A phenylalanine on a strand near the end of the target chain was the only aromatic residue at the site, which otherwise consisted of helices and loops. The target was a DUF3658 domain-containing protein from Geobacteraceae, possibly a single domain of it, and the binder was a 126-residue nanobody.

Target: MTKKEEFQSDQPMTPEQRRMVDQLSERDIKEMDQALLSNASSEWCQVARIVTTTMIELDNGRGLPNVYFAERIEHLVREGVLESKEDLTRTRVSEVRFKTK

Starting nanobody: QVQLVESGGGLVQAGDSLRLSCAASGRTSIFLSDGWFRQALGKEREFVAVINYKGKLIYYTDSVKGRFTISRDNAKNTVYLQMNSLKPEDTAVYYCARSDGVVPPPRVGEGEFDYWGQGTQVTVSS

Predicted starting complex, target first:
């Protein structure tokens, strides 16, 4: 069966994926957030590109799902570090950039 | 373990250009950020510009936008500040700084930077 290569931020995590995420430490999450931010830009960037690049760089050795990386992007938008073109209350976040003010 | 050495300061006239360099030594990472701060006589040190390792985050304080350009050469572990259309108000000691992580614009400030250079004087006469 062909693996879907495109990012889908609105796909929910399975119970197994949720258990895996629940085991992450604060340090793990900080490192992931830093890696995501290192691939963000002052110009609008596709979330899918940021997530894919970050997962490749981290070697995703834990096997964490891409939906979790997308959730961290949404968190960074809520924290005022990034801003999105789309309303976060929707099922899709397409593009983000660094928030300047 | 990180050392930063600024160079390129000097005395110039209003309207002139200067290019500052910050030569860094020590470990690098894809997460680091480098910035420029400046301190005028009798004032607090203020943020000027920041660039991350990948060059994707570039942010300037309002008073220098359009005149100053921060850039980096990762092969040389060096960060630059091209200062055009200099004004007397730009007179200050300019400091290079490095953070081990990405410093987003809302969080730019001295406390986010772990390593500091010695400073280089820029004096702009009218």
């Amino acid at each position: 069966m062909t693996k879907k290569e495109e990012f889908q931020s609105d796909q929910p995590m399975t119970p197994e994926q949720r258990r895996m995420v629940d085991q992450l430490s604060e340090r793990d999450i900080k490192e992931m957030d830093q890696a995501l931010l290192s691939n963000a830009s002052s110009e609008w960037c596709q979330v899918a590109r940021i997530v894919t690049t970050t997962m490749i760089e981290l070697d995703n050795g834990r096997g964490l799902p891409n939906v979790y990386f997308a959730e961290r992007i949404e968190h960074l938008v809520r924290e005022g570090v990034l801003e999105s073109k789309e309303d976060l209350t929707r099922t899709r976040v397409s593009e983000v950039r660094f928030k300047t003010k | 373990q990180v050392q930063l050495v600024e160079s390129g300061g000097g005395l110039v006239q209003a309207g002139d250009s200067l290019r500052l360099s910050c030569a860094a030594s020590g470990r690098t990472s894809i997460f680091l950020s480098d910035g420029w701060f400046r301190q005028a006589l009798g004032k607090e040190r203020e943020f000027v510009a920041v660039i991350n390792y990948k060059g994707k985050l570039i942010y300037y304080t309002d008073s220098v936008k359009g005149r100053f350009t921060i850039s980096r050469d990762n092969a040389k572990n060096t960060v630059y500040l091209q200062m055009n259309s200099l004004k007397p108000e730009d007179t200050a000691v300019y400091y290079c700084a490095r953070s081990d992580g990405v410093v987003p614009p809302p969080r730019v400030g001295e406390g986010e930077f772990d390593y500091w250079g010695q400073g280089t004087q820029v004096t702009v006469s009218s």

All structures and outcomes here were computed by structure prediction, and none was measured in an assay. Numbering runs sequentially along each chain, with no antibody scheme.

At the start, binder Leu57 in CDR2 and Val102, Pro104 and Pro105 in CDR3 gathered around that phenylalanine, target Phe98. Each mutant was compared with the parent sequence, the best design up to that point.

## Mutant 1

Predicted binding after Phe31→Met and Pro104→Lys was greatly reduced. Binder Phe31 in CDR1 had rested on target Ala35 and Ser38, and Pro104 on target Val81 and Phe98. The mutant could not be placed reliably, so its contacts were unknown. Losing a flat ring or bringing a charge to a nonpolar patch could each have been responsible.

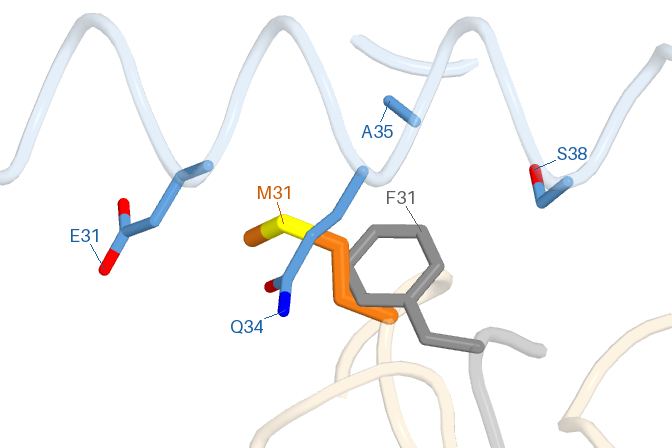
Phe31→Met near target Gln34, Ala35 and Ser38, with the old side chain gray, the new one orange and target residues blue. These views use one predicted model apiece and draw its polar contacts as dashes; only those that persist from model to model count as bonds in the text.

## Mutant 2

The verdict on Tyr59→Asp with Pro105→Tyr was a severely impaired binder in the prediction. Binder Tyr59 in CDR2 had touched target Thr100, while Pro105 had lain across target Phe98 and Thr100. No dependable complex emerged. Proline restricts the backbone, so its removal may have loosened CDR3, but the new aspartate could also have contributed.

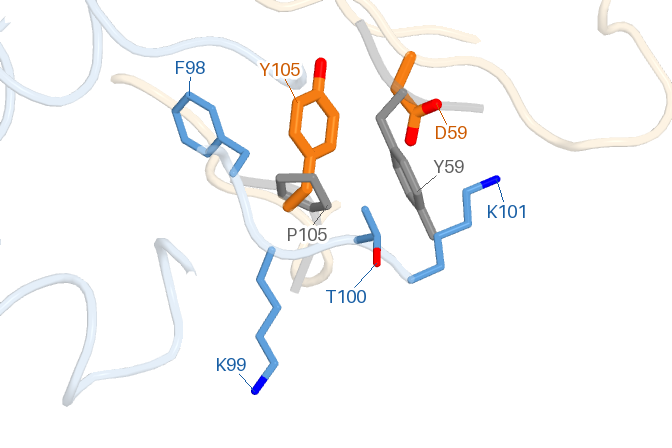
Pro105→Tyr and Tyr59→Asp beside target Phe98, Lys99, Thr100 and Lys101.

## Mutant 3

The computed outcome of Ser33→Thr and Pro106→Asp was a gain in binding. Binder position 33 in CDR1 made no lasting contact with either side chain. In CDR3, Pro106 had met target Lys99, whereas Asp106 lay against target Thr100 and Lys101. An acid plausibly suited this lysine-rich end of the target, though no salt bridge appeared and an indirect effect of Thr33 remained possible. Both replacements entered the parent sequence.

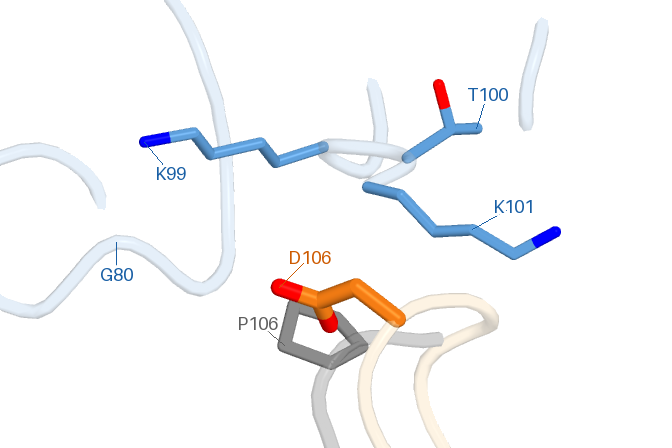
Pro106→Asp among target Gly80, Lys99, Thr100 and Lys101.

## Mutant 4

Once Lys56→Arg and Val102→Ile were made, the binder was expected to grip about as tightly as the parent sequence. Binder Arg56 in CDR2 leaned on target Asn39, as the lysine had. Ile102 kept valine's backbone hydrogen bond to target Gln34 and its contacts with Leu37, Ser38 and Phe98, and also pressed against Gln34. Both replacements preserved the existing chemistry, and neither was kept.

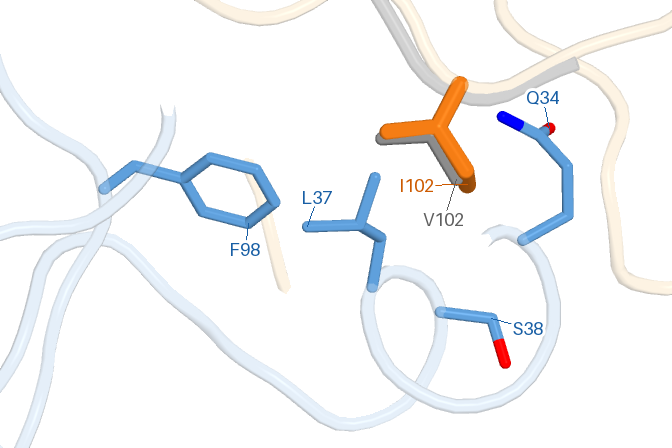
Val102→Ile against target Gln34, Leu37, Ser38 and Phe98.

## Mutant 5

Modelled binding after Val102→His was reduced. Binder His102 retained the backbone hydrogen bond to target Gln34 and still reached Leu37 and Phe98, but lost Ser38. CDR2 contacts changed too: binder Lys54 left target Ser38, and Lys56 traded target Asn39 for a backbone bond with Ser42. A polar ring probably fitted this largely greasy spot less well than valine or isoleucine. Val102 stayed.

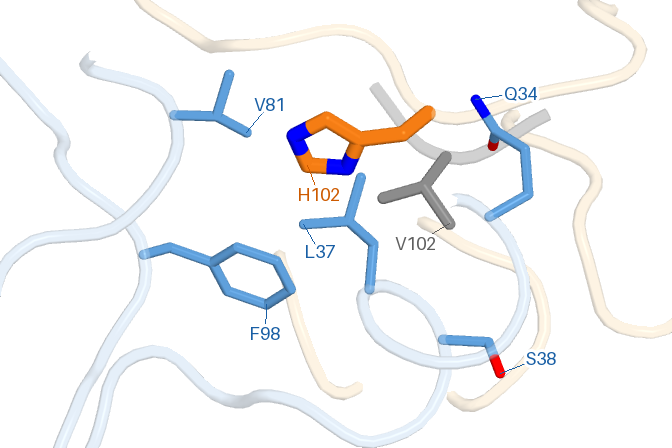
Val102→His among target Gln34, Leu37, Ser38, Val81 and Phe98.

## Mutant 6

For Ile30→Gln with Leu57→Trp, the predicted verdict was a much poorer binder. Binder Ile30 in CDR1 had touched target Glu57, and binder Leu57 had sat on target Phe98. The prediction failed to settle on a binding arrangement. Tryptophan may have been too bulky for the space beside Phe98, although its effect could not be separated from the glutamine's.

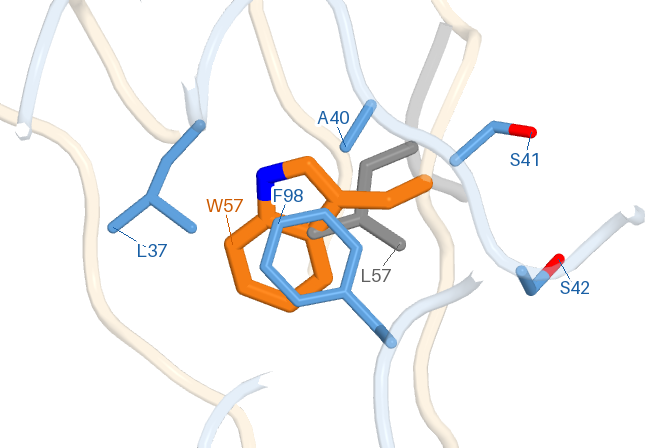
Leu57→Trp near target Leu37, Ser41, Ser42 and Phe98.

## Mutant 7

The outcome of Phe31→Tyr and Lys54→Val was a large predicted loss of binding. In the parent sequence, binder Phe31 covered target Glu31, Gln34 and Ala35. Binder Lys54 in CDR2 hydrogen-bonded to target Ser38 and Asn39 and formed a salt bridge with Glu57. The mutant had no trustworthy placement. Valine cannot make those polar side-chain contacts, which offered a likely explanation without clearing the tyrosine.

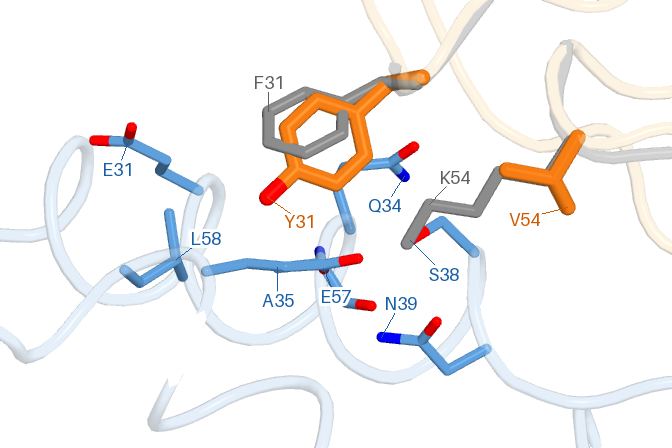
Phe31→Tyr and Lys54→Val, laid onto the parent sequence's pose, near target Gln34, Ala35, Ser38, Asn39 and Glu57.

## Mutant 8

With Gly101→Arg made, the binder was predicted to hold the target more tightly than the parent sequence. This CDR3 position only grazed target Gln34 before and after, so its own contacts did not explain the gain. In CDR2, binder Lys56 moved from target Asn39 to Ser41, Lys56 and Ile58 gained backbone hydrogen bonds to target Ser42, and Lys54 released target Ser38. Replacing a flexible glycine may have steadied CDR3 and changed how the binder sat. Arg101 was carried forward.

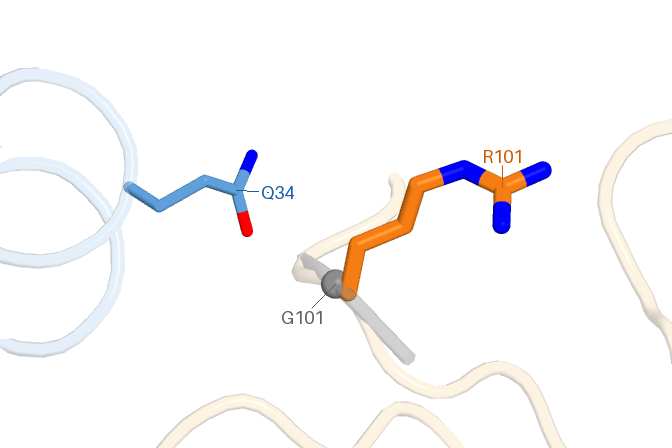
Gly101→Arg beside target Gln34.

## Mutant 9

Computed binding after Lys56→Gly and Asp106→Asn was improved. Binder Gly56 kept the backbone pairing with target Ser42 and made a backbone hydrogen bond to Ser41, which the lysine had merely rested against. Where Asp106 had by now only skimmed the target, Asn106 hydrogen-bonded to the backbone of target Gly80 and Lys99 and lay against Lys99 and Thr100. Binder Arg107 gained a bond to the backbone of target Glu79, while Pro104 lost Phe98.

Asparagine's amide can donate hydrogen bonds to backbone carbonyls, which a charged aspartate cannot. That may have helped, but the credit belonged to the pair, and both joined the parent sequence.

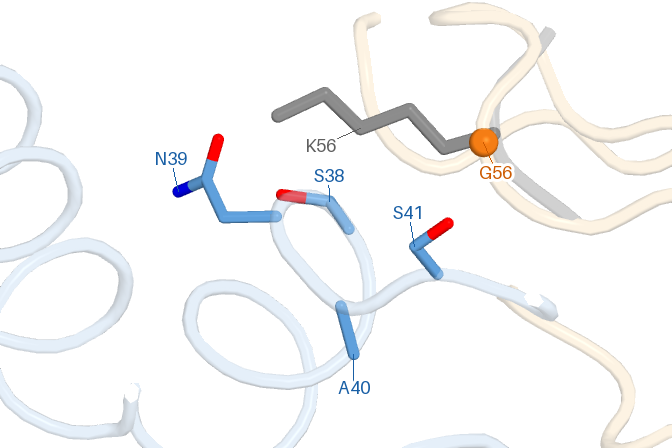
Lys56→Gly alongside target Ser38, Asn39, Ala40 and Ser41.

## Mutant 10

Asn52→Arg with Pro105→Val was judged a badly impaired binder in the model. Binder Asn52 in CDR2 had only brushed target Leu37 and Ser38, and Pro105 had rested on target Phe98. No credible complex was found. Arginine may have crowded the interface, or valine, though nonpolar, may have failed to hold the loop shape that proline set.

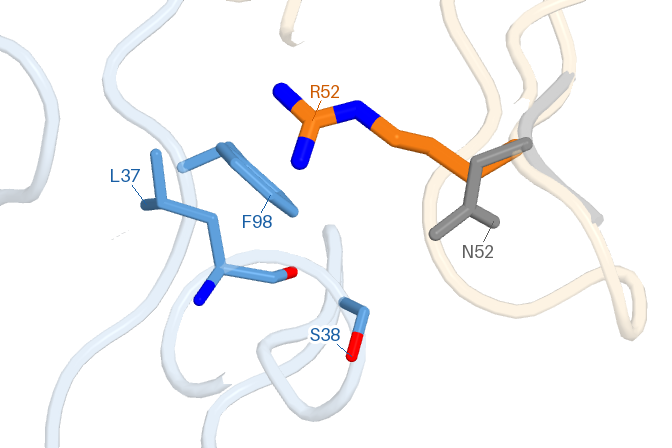
Asn52→Arg, laid onto the parent sequence's pose, near target Leu37, Ser38 and Phe98.

## Mutant 11

The outcome of Gly56→Leu and Arg101→Leu was no real change in predicted binding. Binder Leu56 preserved the backbone hydrogen bonds to target Ser41 and Ser42 and added side-chain contact with Asn39 and Ser41. Binder Leu101 settled more fully against target Gln34. Neither glycine nor arginine therefore seemed essential, and the extra contact brought no evident benefit. The parent sequence stood.

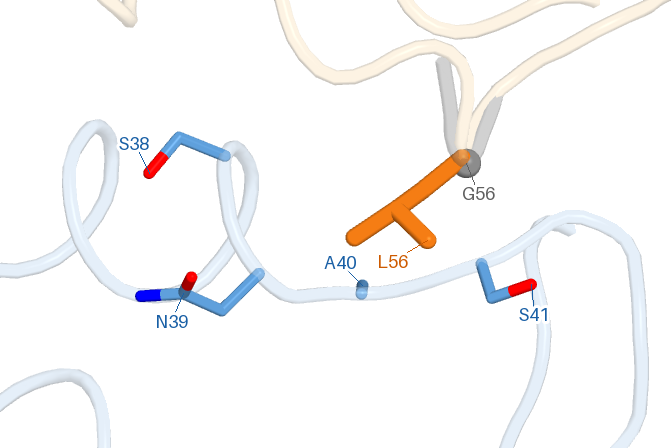
Gly56→Leu next to target Ser38, Asn39, Ala40 and Ser41.

## Mutant 12

After Tyr59→Gln and Arg101→Thr, the expected grip was about that of the parent sequence. Binder Gln59 kept only faint contact with target Thr100, while Thr101 came to rest on target Gln34. Both positions appeared tolerant, unless a small loss and a small gain had cancelled. Neither replacement was adopted.

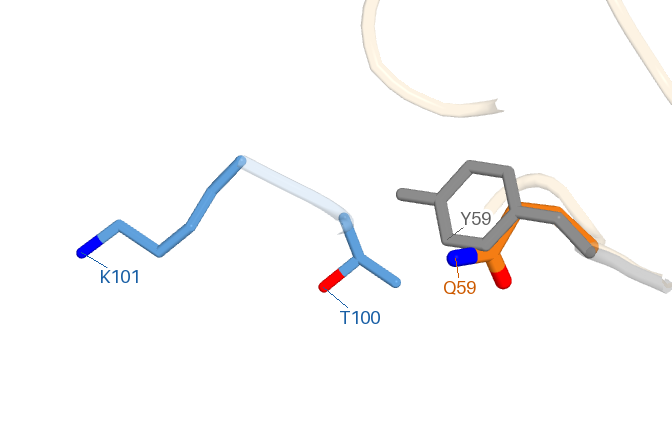
Tyr59→Gln near target Thr100 and Lys101.

## Mutant 13

Predicted binding after Pro104→His fell sharply. Binder Pro104 had touched target Val81. The histidine kept that contact, reached Phe98 and hydrogen-bonded to the backbone of target Val81 and Lys99. However, binder Asn106 no longer lay against Lys99, and Arg107 lost its bond to target Glu79. Proline's compact, rigid ring probably positioned the neighbouring residues, a reading that also fitted the earlier mutant with lysine here.

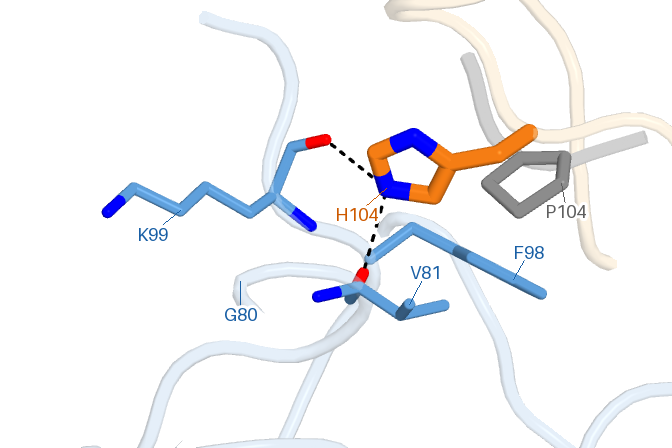
Pro104→His among target Gly80, Val81, Phe98 and Lys99.

## Mutant 14

The computed verdict on Ile30→Ser with Gly56→His was a weaker binder. Binder Ser30 still grazed target Ser38 but lost isoleucine's light touch on Glu57. His56 lay against target Ser41 and bonded to the backbone of Ala40, giving up glycine's backbone bonds to Ser41 and Ser42. Binder Ile58 also lost Ser42, and Tyr59 left target Thr100. Since leucine had fitted at position 56, the disrupted backbone pairing seemed a better explanation than size alone, though Ser30 may have shared the blame.

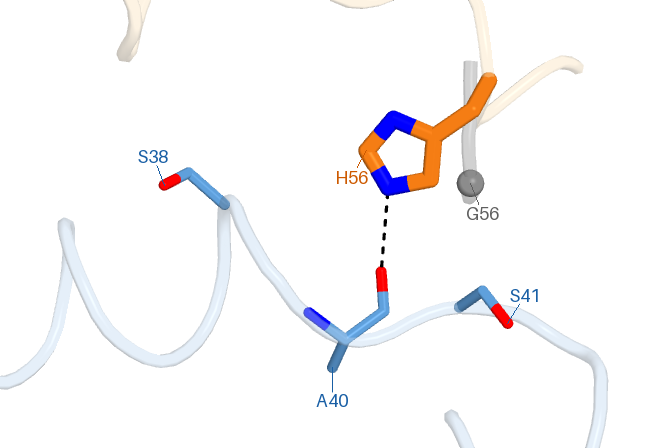
Gly56→His beside target Ser38, Ala40 and Ser41.

## Mutant 15

Ile58→Leu and Tyr59→Thr produced no real change in modelled binding. Binder Leu58 kept the hydrogen bond to target Ser42, understandably for a bond made through the binder's backbone. Thr59 scarcely reached target Thr100, again suggesting that tyrosine's contact there counted for little. The parent sequence was retained.

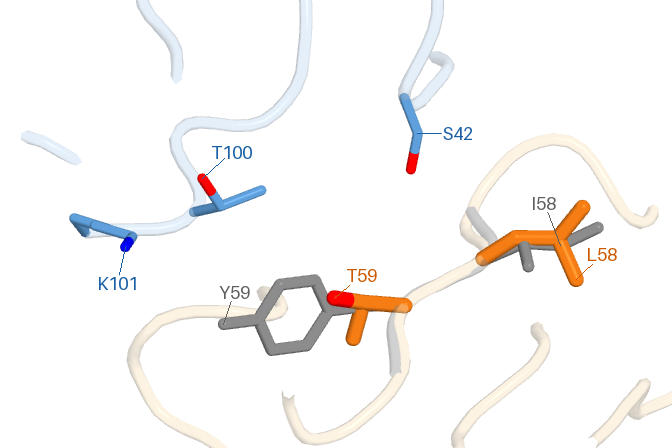
Ile58→Leu and Tyr59→Thr near target Ser42, Thr100 and Lys101.

## Mutant 16

Once Lys54→Arg and Pro105→Asp were made, the binder was predicted to grip far more loosely than the parent sequence. Binder Arg54 kept the salt bridge with target Glu57 but lost the hydrogen bond to Asn39. Asp105 abandoned target Phe98 to hydrogen-bond with Ser42, and the whole binder shifted. Binder Gly56 lost its bonds to target Ser41 and Ser42, and Leu57 came off Phe98, although Pro104 and Asn106 reached it. A carboxylate was probably a poor partner for the aromatic ring, but neither replacement was tested alone.

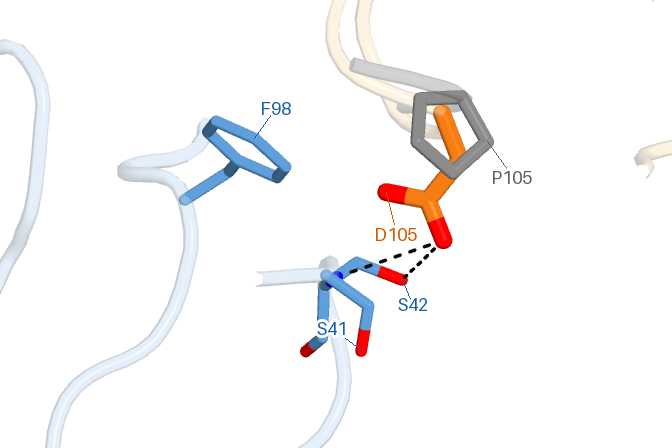
Pro105→Asp near target Ser41, Ser42 and Phe98, with the old binder laid onto the new pose.

## Mutant 17

Expected binding after Tyr59→Phe was essentially unchanged. Binder Phe59 rested on target Thr100 as the tyrosine had, so the hydroxyl appeared dispensable. Tyr59 stayed in the parent sequence.

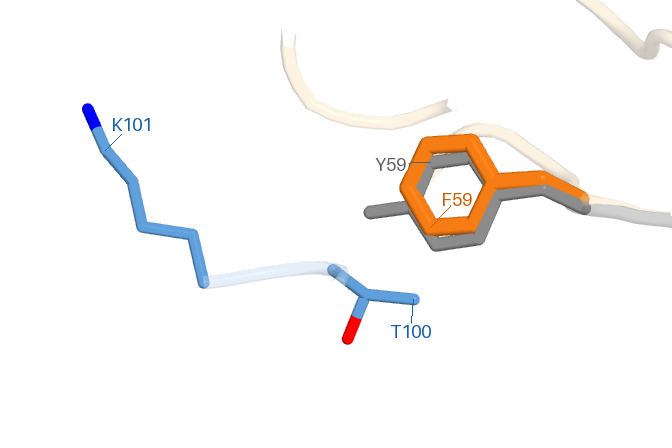
Tyr59→Phe by target Thr100 and Lys101.

## Mutant 18

For Asn106→Glu with Arg107→Ser, the prediction was an impaired binder. Binder Glu106 touched target Val81 but lost asparagine's hydrogen bonds to the backbone of Gly80 and Lys99. Ser107 made no lasting contact, where arginine had bonded to the backbone of target Glu79. Glutamate lacks a side-chain donor and serine is short, so both could have contributed. Neither was kept.

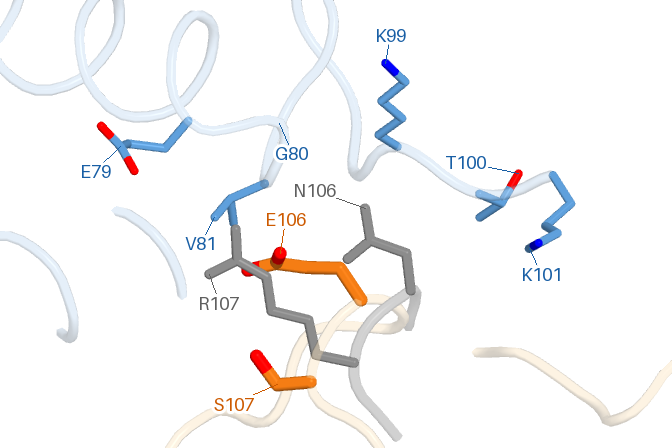
Asn106→Glu and Arg107→Ser near target Glu79, Gly80, Val81 and Lys99.

## What the predictions favored

The best design came from mutant 9 and differed from the start by Ser33→Thr, Lys56→Gly, Gly101→Arg and Pro106→Asn. Its interface was modelled with confidence, and its predicted binding was far better than the starting nanobody's.

Final nanobody: QVQLVESGGGLVQAGDSLRLSCAASGRTSIFLTDGWFRQALGKEREFVAVINYKGGLIYYTDSVKGRFTISRDNAKNTVYLQMNSLKPEDTAVYYCARSDRVVPPNRVGEGEFDYWGQGTQVTVSS

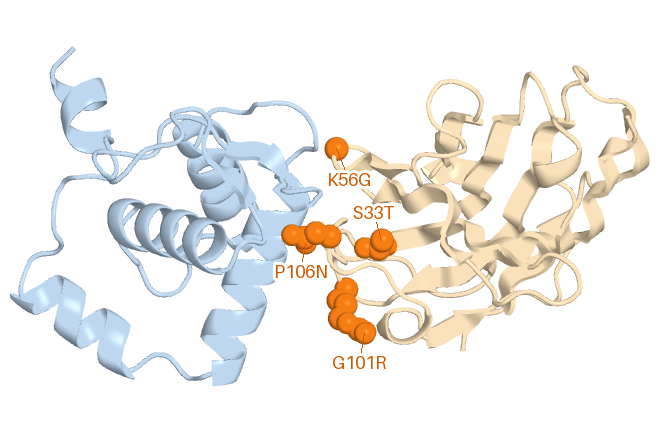
The final complex, with the target pale blue, the binder pale orange and side chains that differ from the start as orange spheres.

Around target Phe98, Leu37 and Val81, the predictions favored modest nonpolar side chains: binder Leu57, valine or isoleucine at 102, and prolines at 104 and 105. Histidine at 102 or 104 was unfavorable on its own. Mutants with tryptophan at 57 or without Pro105 also fared badly, though each carried a second replacement.

Along the target helix, the predictions favored keeping binder Phe31 over Gln34, Ala35 and Ser38, and binder Lys54 for target Asn39 and Glu57, again on evidence from paired replacements. At target Ser41 and Ser42, they favored intact backbone bonds from binder positions 56 and 58, with glycine or leucine at 56 rather than histidine.

The backbone of target Glu79, Gly80 and Lys99 appeared best served by hydrogen-bond donors, binder Asn106 and Arg107. Binder position 101 accepted arginine, leucine or threonine, with arginine preferred over glycine, and position 59 accepted several uncharged residues. Above all, the predictions favored preserving the nonpolar cluster and the backbone bonds over adding contacts that displaced them.